User: The target is a bacterial DsrE/DsrF-like family protein.

Target sequence: MKVAYVISSDNSRTILRDMIVPQMEAEGHGADVLGMFFVFDNTYLLLKDTDLGERLQKLHDKTGMIILACDQCVFEREIQDKIIPGASIGCFPVLYGCLENAELDQVITL

Starting nanobody, numbered sequentially along the chain: QVQLVESGGGLVQTGGSLRLSCAASGRTDDLYAMGWFRQAPGKEREFVSSIYVKAGRAFYANSVKGRFTISRDNAKNTVYLQMNSLKAEDTAVYYCAATEEPIVLYFSPEEYDYWGQGTQVTVSS

In silico complex, binder last:
């Protein structure tokens, strides 16, 4: 099953940190994660030199998972120069373009 | 600068196979993605396949999924396109493309900075 995640709520940080990311690192998540789209304060999860940010970078390097941060959210928080290099900054139309050319089964909003 | 050299094009019968190669040279250490586009006469250049060079994650146009496979040589900056079960509709000039920039729109020609000269693939009935 091929999935994409929209990371949008406070609870999504705990789910990502404690469940999805560890499962992906252990190759036990059970889904092919095409990408993750981070909005609002969840864009802080992509900061360099943080445990979760660096783990997401490694997953991007290993699997080619698309990591996309909402451009408006990043610029408003002034972190565009502080996010991991494996994350791209973009908007919903960019997300839609990437998903249109993939065999995506589900988008899951967390 | 990066230079791209394509090879492997030719004439093949419907149902046949071809393997295209694209060798990158120059300042290749920072290549992020490489891919293949094609252009048939009277049509716009269209996305065929791309690969994130380091991670190896590949993307395919719907028209080629299951028939074409993109791959990379880990020791070289060379990508291959194995084209199986070729159809008349696959007849086109195939172009290799590459970029050093992190990209999300891997299917868009505008995202690629470097292009090869093209190699003709002709599929005859």
């Amino acid at each position: 099953m091929k999935v994409a995640y929209v990371i949008s709520s406070d609870n999504s940080r705990t789910i990502l940190r404690d469940m999805i990311v560890p499962q992906m690192e252990a190759e036990g998540h059970g889904a092919d994660v095409l990408g993750m789209f981070f909005v609002f304060d969840n864009t802080y999860l992509l900061l360099k030199d943080t445990d979760l940010g660096e783990r997401l970078q490694k997953l991007h390097d290993k699997t080619g998972m698309i990591i996309l941060a909402c451009d408006q959210c990043v610029f408003e928080r002034e972190i565009q120069d502080k996010i991991i290099p494996g994350a791209s900054i973009g908007c919903f139309p960019v997300l839609y373009g990437c998903l249109e050319n993939a065999e995506l089964d589900q988008v899951i909003t967390l | 600068q990066v230079q791209l050299v394509e090879s492997g094009g030719g004439l093949v019968q419907t149902g046949g196979s071809l393997r295209l190669s694209c060798a990158a040279s120059g300042r290749t250490d920072d290549l992020y993605a490489m891919g293949w586009f094609r252009q048939a006469p009277g049509k716009e250049r269209e996305f065929v396949s791309s690969i994130y060079v380091k991670a190896g994650r590949a993307f395919y146009a719907n028209s080629v999924k299951g028939r074409f496979t993109i791959s990379r040589d880990n020791a070289k900056n060379t990508v291959y396109l194995q084209m199986n079960s070729l159809k008349a509709e696959d007849t086109a000039v195939y172009y290799c493309a590459a970029t050093e920039e992190p990209i999300v729109l891997y299917f868009s020609p505008e995202e690629y900075d470097y292009w090869g000269q093209g190699t003709q693939v002709t599929v005859s009935s």

All structures and binding effects discussed here come from computation rather than experiment.

What does Tyr106Leu do in the binder's CDR3? The tyrosine packs against the target's Cys98 and Asn101 and hydrogen-bonds to the Cys98 backbone.

Expert: This variant is predicted to bind more weakly, with no reliable placement on the target. Leucine lacks both ring and hydroxyl, and may cover too little of this helix.

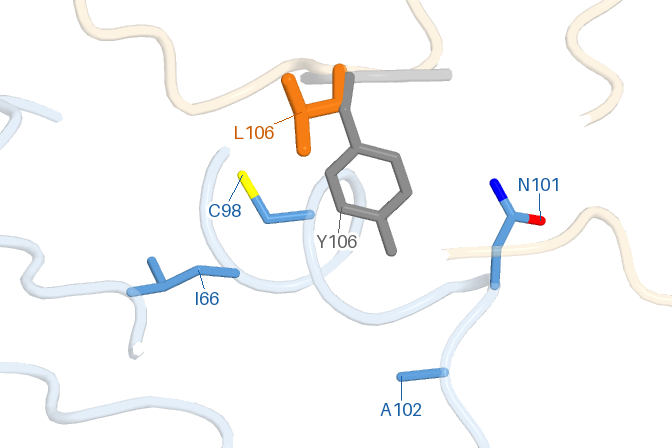
Tyr106Leu beside target Ile66, Cys98, Asn101 and Ala102, with the old side chain gray, the new one orange and target residues blue. Here and below, any dashes link polar atoms that lie close in one sampled model; only those that persist from model to model count as bonds in the text.

User: Next door, binder Leu105 only grazes the target's Val94 and Cys98. What about Leu105Tyr?

Expert: Weaker binding is predicted, and the complex becomes uncertain. A rigid, hydroxyl-tipped ring may fit this nonpolar spot less well than leucine.

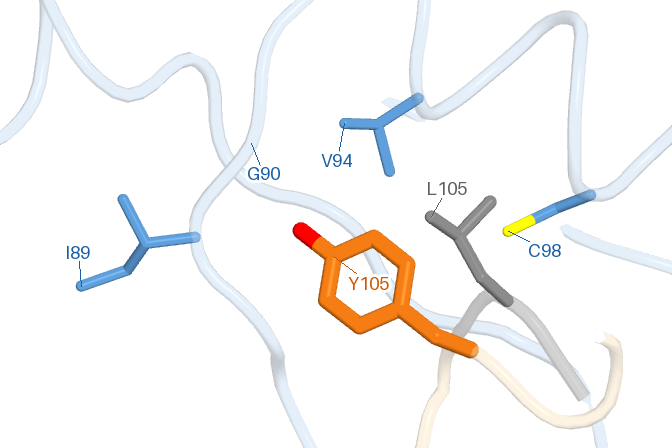
Leu105Tyr with target Ile89, Gly90, Val94 and Cys98.

User: And Leu105Arg, at that same light contact?

Expert: It is also predicted to bind more weakly, without a clear binding mode. Neither Val94 nor Cys98 offers an obvious partner for a positive charge.

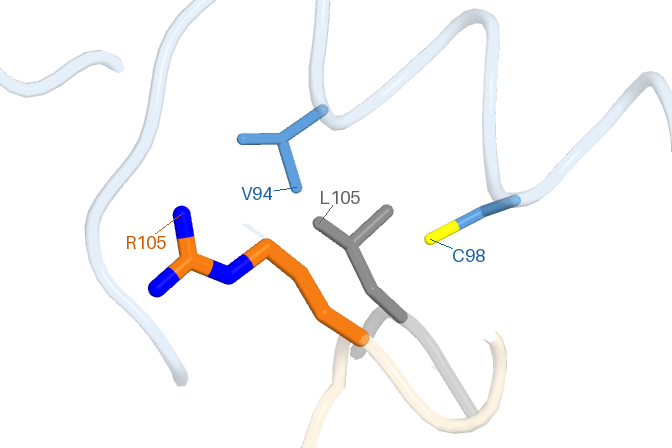
Leu105Arg near target Val94 and Cys98.

User: How does Tyr106Met fare in place of the ring on the target's Cys98 and Asn101?

Expert: Predicted binding weakens, and no dependable arrangement emerges. Methionine is long and hydrophobic, but its flexible chain probably cannot replace a broad, flat face.

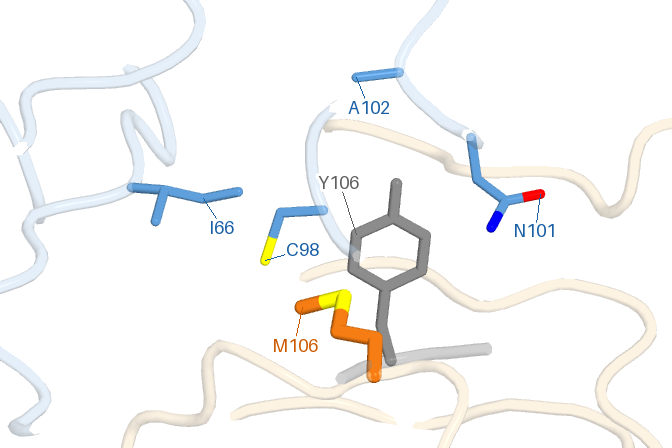
Tyr106Met with target Ile66, Cys98, Asn101 and Ala102.

User: What if that tyrosine becomes valine, Tyr106Val?

Expert: The variant is expected to bind more weakly, its position left unresolved. Valine is probably too short to span the same surface.

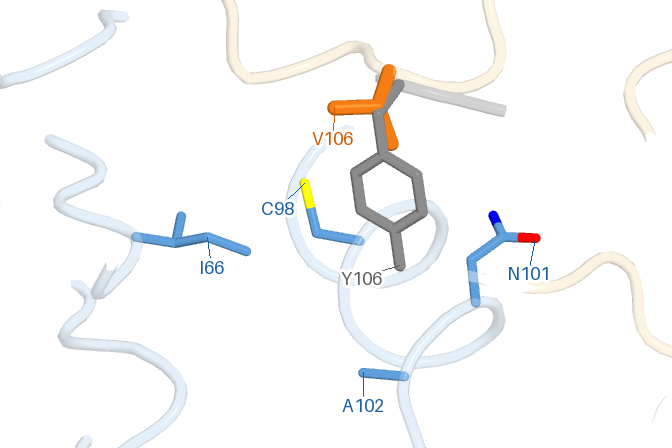
Tyr106Val among target Ile66, Cys98, Asn101 and Ala102.

User: In CDR1, binder Tyr32 hydrogen-bonds to the target's helical His60. What follows from Tyr32Ile?

Expert: The prediction is weaker binding, with no trustworthy docking. Isoleucine has neither the reach nor a polar tip to engage the histidine, which may explain it.

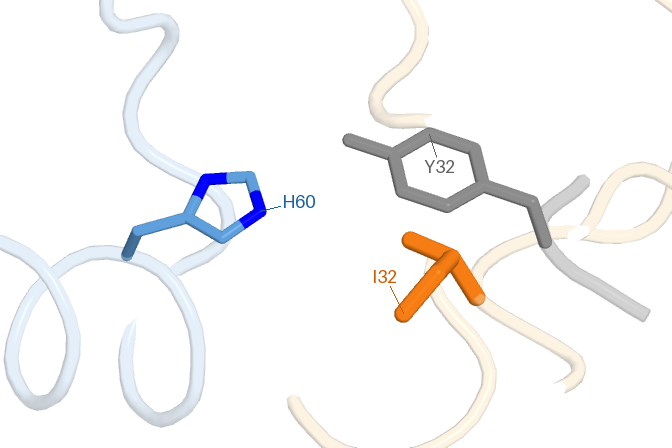
Tyr32Ile next to target His60.

User: Binder Tyr52, in CDR2, rests on the target's loop residue Gly64. How about Tyr52Lys?

Expert: This one is predicted to bind more weakly and finds no convincing fit. Glycine leaves the backbone exposed, and a ring plausibly lies against it better than a mobile, charged chain.

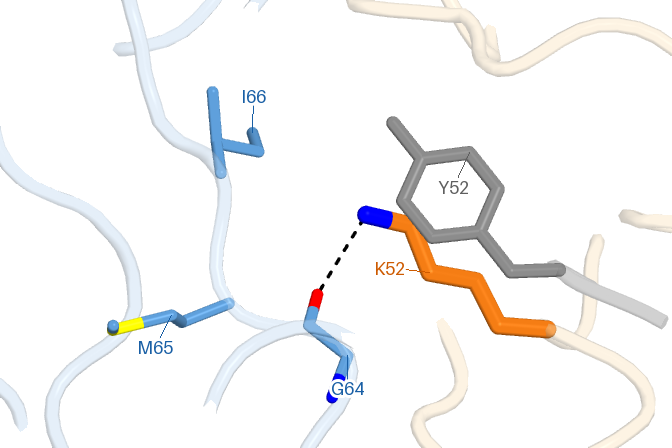
Tyr52Lys with target Gly64, Met65 and Ile66.

User: What does Tyr106Trp do, replacing the tyrosine that meets the target's Cys98 and Asn101?

Expert: It is predicted to bind much more tightly and becomes the parent sequence. Tryptophan gives up the backbone hydrogen bond but packs on target Ile66 and Ala102 as well as Cys98 and Asn101. Binder Phe59 shifts from target Ile66 to Leu34, binder Lys65 forms a salt bridge with target Glu103, and binder Leu105 reaches target Gly97. Broad aromatic coverage seems to matter more here than the hydroxyl.

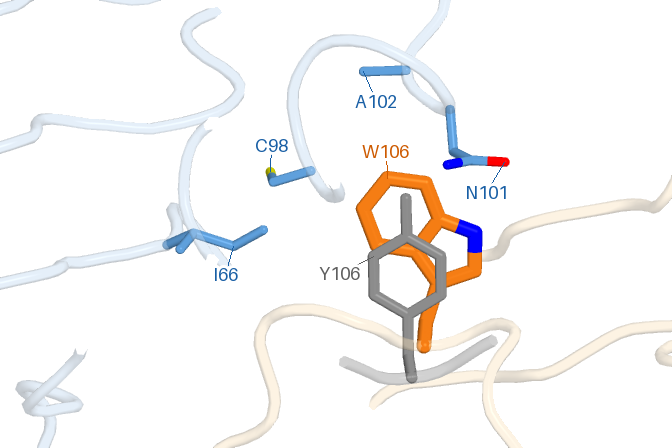
Tyr106Trp against target Ile66, Cys98, Asn101 and Ala102.

User: In this parent, CDR3's Phe107 lies on the target's Gly97 and Asn101. What happens with Phe107Arg?

Expert: Much weaker binding is predicted, and the pose is in doubt. The helix surface at Gly97 probably suits a flat nonpolar ring better than a charged chain.

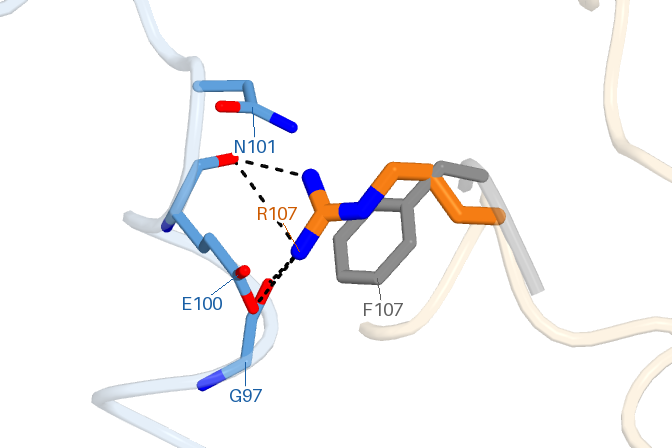
Phe107Arg with target Gly97, Glu100 and Asn101.

User: Back at the binder tyrosine on target Gly64, what about Tyr52His?

Expert: The variant is predicted to bind more tightly, so it is carried forward. Histidine keeps the Gly64 contact and adds a hydrogen bond to target His60. The smaller ring apparently preserves packing while placing a nitrogen near a partner.

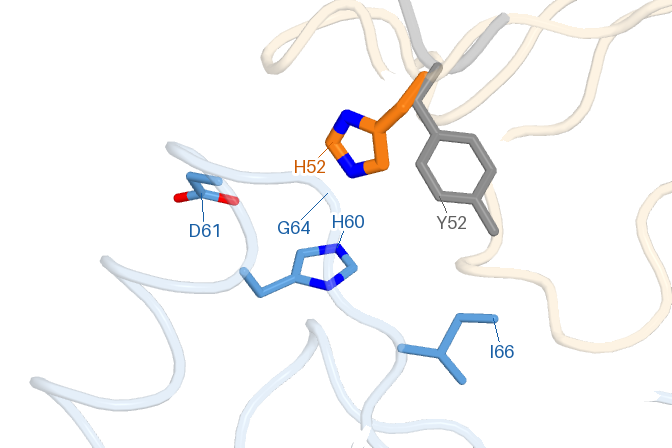
Tyr52His with target His60, Asp61, Gly64 and Ile66.

User: How does Phe107Ile change things at the target's Gly97 and Asn101?

Expert: Predicted binding is far weaker, with no settled pose. Hydrophobicity alone seems insufficient, since branched isoleucine cannot lie flat like phenylalanine.

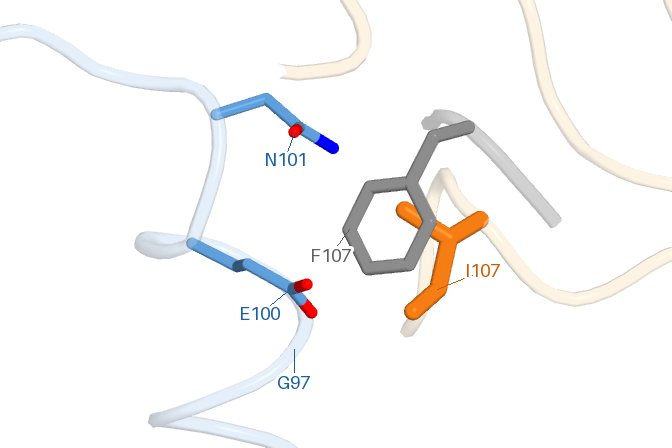
Phe107Ile beside target Gly97, Glu100 and Asn101.

User: Binder Leu105 now sits against the target's Val94, Gly97 and Cys98. What of Leu105Gln?

Expert: It is expected to bind much more weakly, and its placement is unreliable. Glutamine is similar in size, so the likely cost is putting a polar amide on a nonpolar patch.

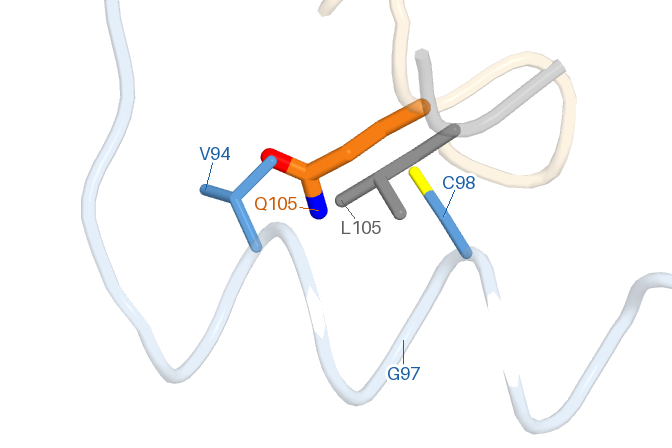
Leu105Gln with target Val94, Gly97 and Cys98.

User: And Phe107His, exchanging the ring on target Gly97 and Asn101 for another?

Expert: This variant is predicted to bind far more weakly. Histidine stays on Gly97 and hydrogen-bonds to target Glu100, but no longer packs on Asn101. Other contacts rearrange: binder Tyr32 and Lys65 gain hydrogen bonds, while binder Pro102 loses target Gly86 and Ser88, and binder Val104 trades target Leu68 for Ser88. The new polar contacts apparently fail to repay the disturbed CDR3 packing.

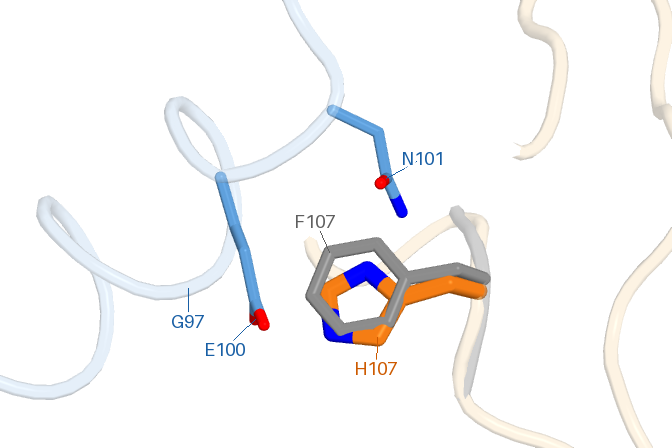
Phe107His near target Gly97, Glu100 and Asn101.

User: CDR2's Ala55 touches the target's Thr63, at a helix end. What does Ala55Asn do?

Expert: The computed result is much weaker binding, with no credible complex. There may be too little room for a larger, polar side chain.

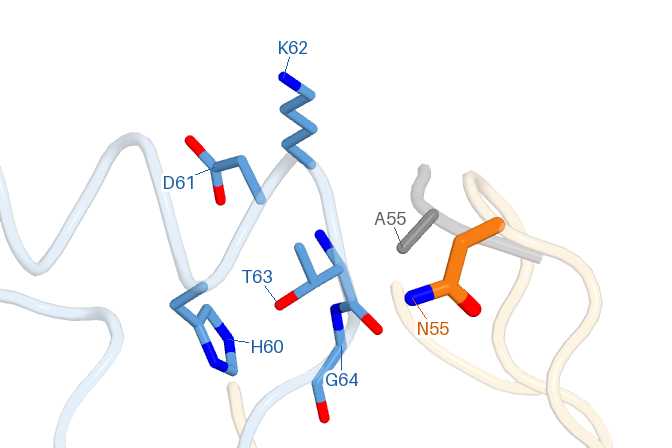
Ala55Asn with target His60, Asp61, Lys62, Thr63 and Gly64.

User: Binder Arg57, also in CDR2, forms a salt bridge with target Asp32, hydrogen-bonds to the Val33 and Thr63 backbones, and packs on Gly64. What about Arg57Ser?

Expert: It is predicted to bind much more weakly and cannot be placed with confidence. Short, uncharged serine presumably cannot maintain that network.

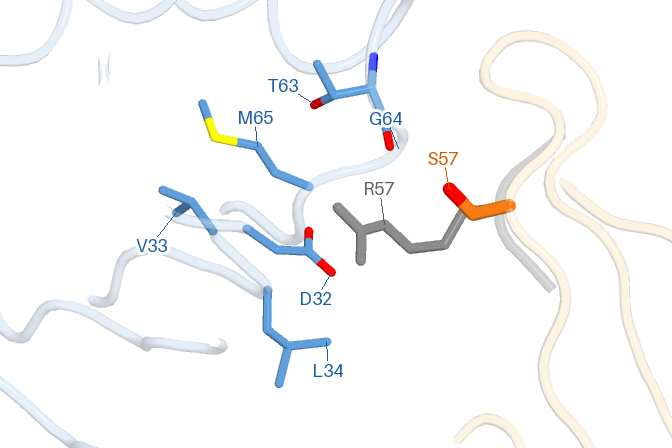
Arg57Ser, laid onto the parent's pose, with target Asp32, Val33, Leu34, Thr63, Gly64 and Met65.

User: Binder Tyr32 currently packs on target His60. How does Tyr32Arg compare?

Expert: Predicted binding is about the same, and the parent sequence stays. Arginine only brushes target Gln57, His60, Asp61, Pro85 and Gly86. Its length and polar tip may let it stand in for tyrosine without adding a firm contact.

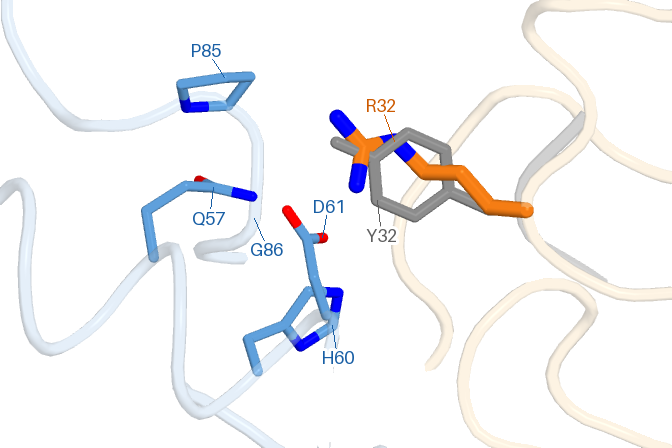
Tyr32Arg among target Gln57, His60, Asp61, Pro85 and Gly86.

User: In CDR3, Ile103 makes only slight contact with the target's Ile66 and Ser88. What does Ile103Val bring?

Expert: Tighter binding is predicted, making this the parent sequence. Valine skims the same residues, so its own contacts do not explain the gain. Elsewhere, binder Tyr32 gains a hydrogen bond to the target's Pro85 backbone, and binder Ala55 meets target Lys62. Removing one carbon may let the loops settle differently.

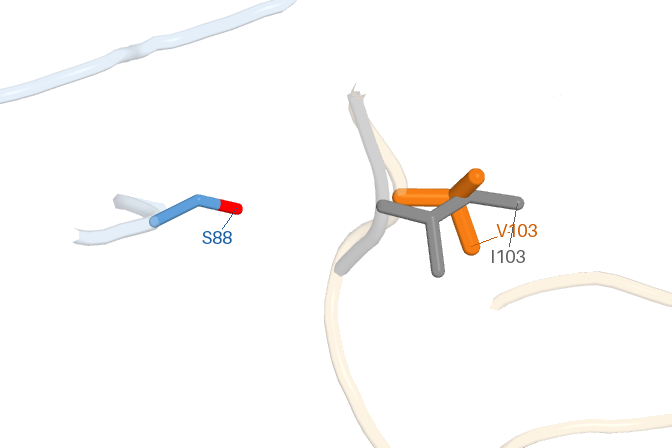
Ile103Val beside target Ser88.

User: Its neighbor Pro102 packs on target Gly86 and makes a backbone hydrogen bond to Ser88. What about Pro102Asn?

Expert: The variant is predicted to bind more weakly. Asparagine keeps Gly86 and bonds to the target's Pro85 backbone, but the Ser88 bond disappears. Although binder Lys65 gains packing on target Glu103, binder Tyr32 loses target Pro85 and Gly86, and binder His52 loses its bond to target His60. Proline's rigidity may help hold this arrangement together.

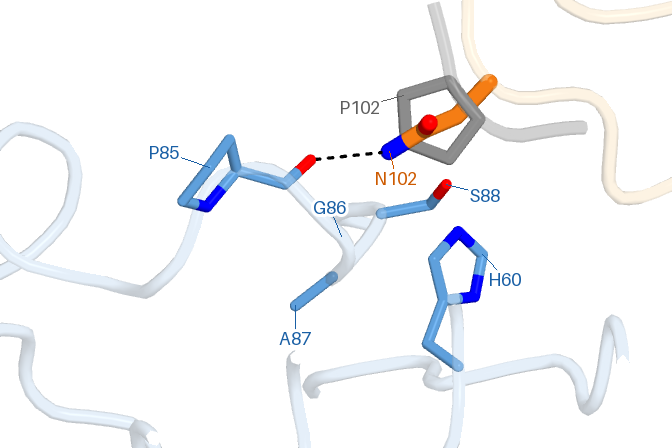
Pro102Asn with target His60, Pro85, Gly86, Ala87 and Ser88.

User: Which design comes out best overall?

Expert: Tyr52His/Ile103Val/Tyr106Trp is predicted to bind much more tightly than the starting nanobody, with a confidently modelled interface.

Final sequence: QVQLVESGGGLVQTGGSLRLSCAASGRTDDLYAMGWFRQAPGKEREFVSSIHVKAGRAFYANSVKGRFTISRDNAKNTVYLQMNSLKAEDTAVYYCAATEEPVVLWFSPEEYDYWGQGTQVTVSS

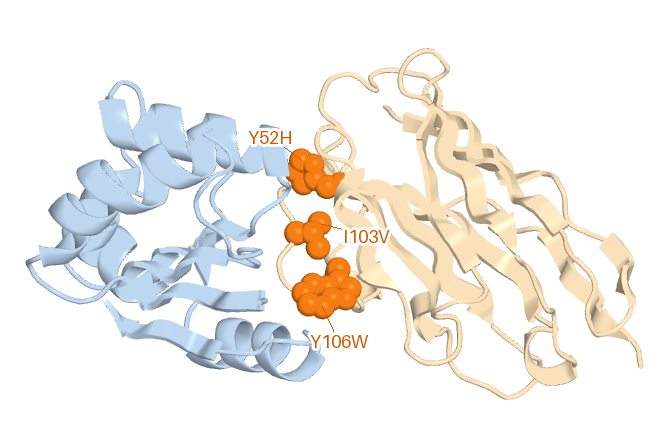
The final complex, with the target pale blue, the binder pale orange and the side chains that differ from the start as orange spheres.

User: What does this target want from a binder?

Expert: The predictions favor a hydrophobic CDR3 covering the target helix from Val94 to Asn101 and the nearby strand. That means tryptophan at binder position 106 over target Ile66, Asn101 and Ala102, phenylalanine at 107 over Gly97, and leucine at 105 against Val94 and Cys98. Binder Val104, never varied, adds packing on target Ile66 and Leu68. Earlier in the loop, proline is preferred to asparagine at 102, and valine to isoleucine at 103.

CDR2 supplies much of the polar recognition. The predictions favor histidine at 52 for target His60 and Gly64, small alanine at 55 by Thr63, and arginine at 57 for Asp32 and the nearby backbone. Unedited binder Lys54 and Lys65 form salt bridges with target Asp61 and Glu103, respectively. In CDR1, position 32 accepts a long, polar-tipped tyrosine or arginine.

They disfavor aliphatic side chains at binder positions 106 and 107, polar or charged ones at 105 and 107, isoleucine at 32, lysine at 52, more bulk at 55 and shortening Arg57. An added hydrogen bond is not expected to help when it costs the packing around it.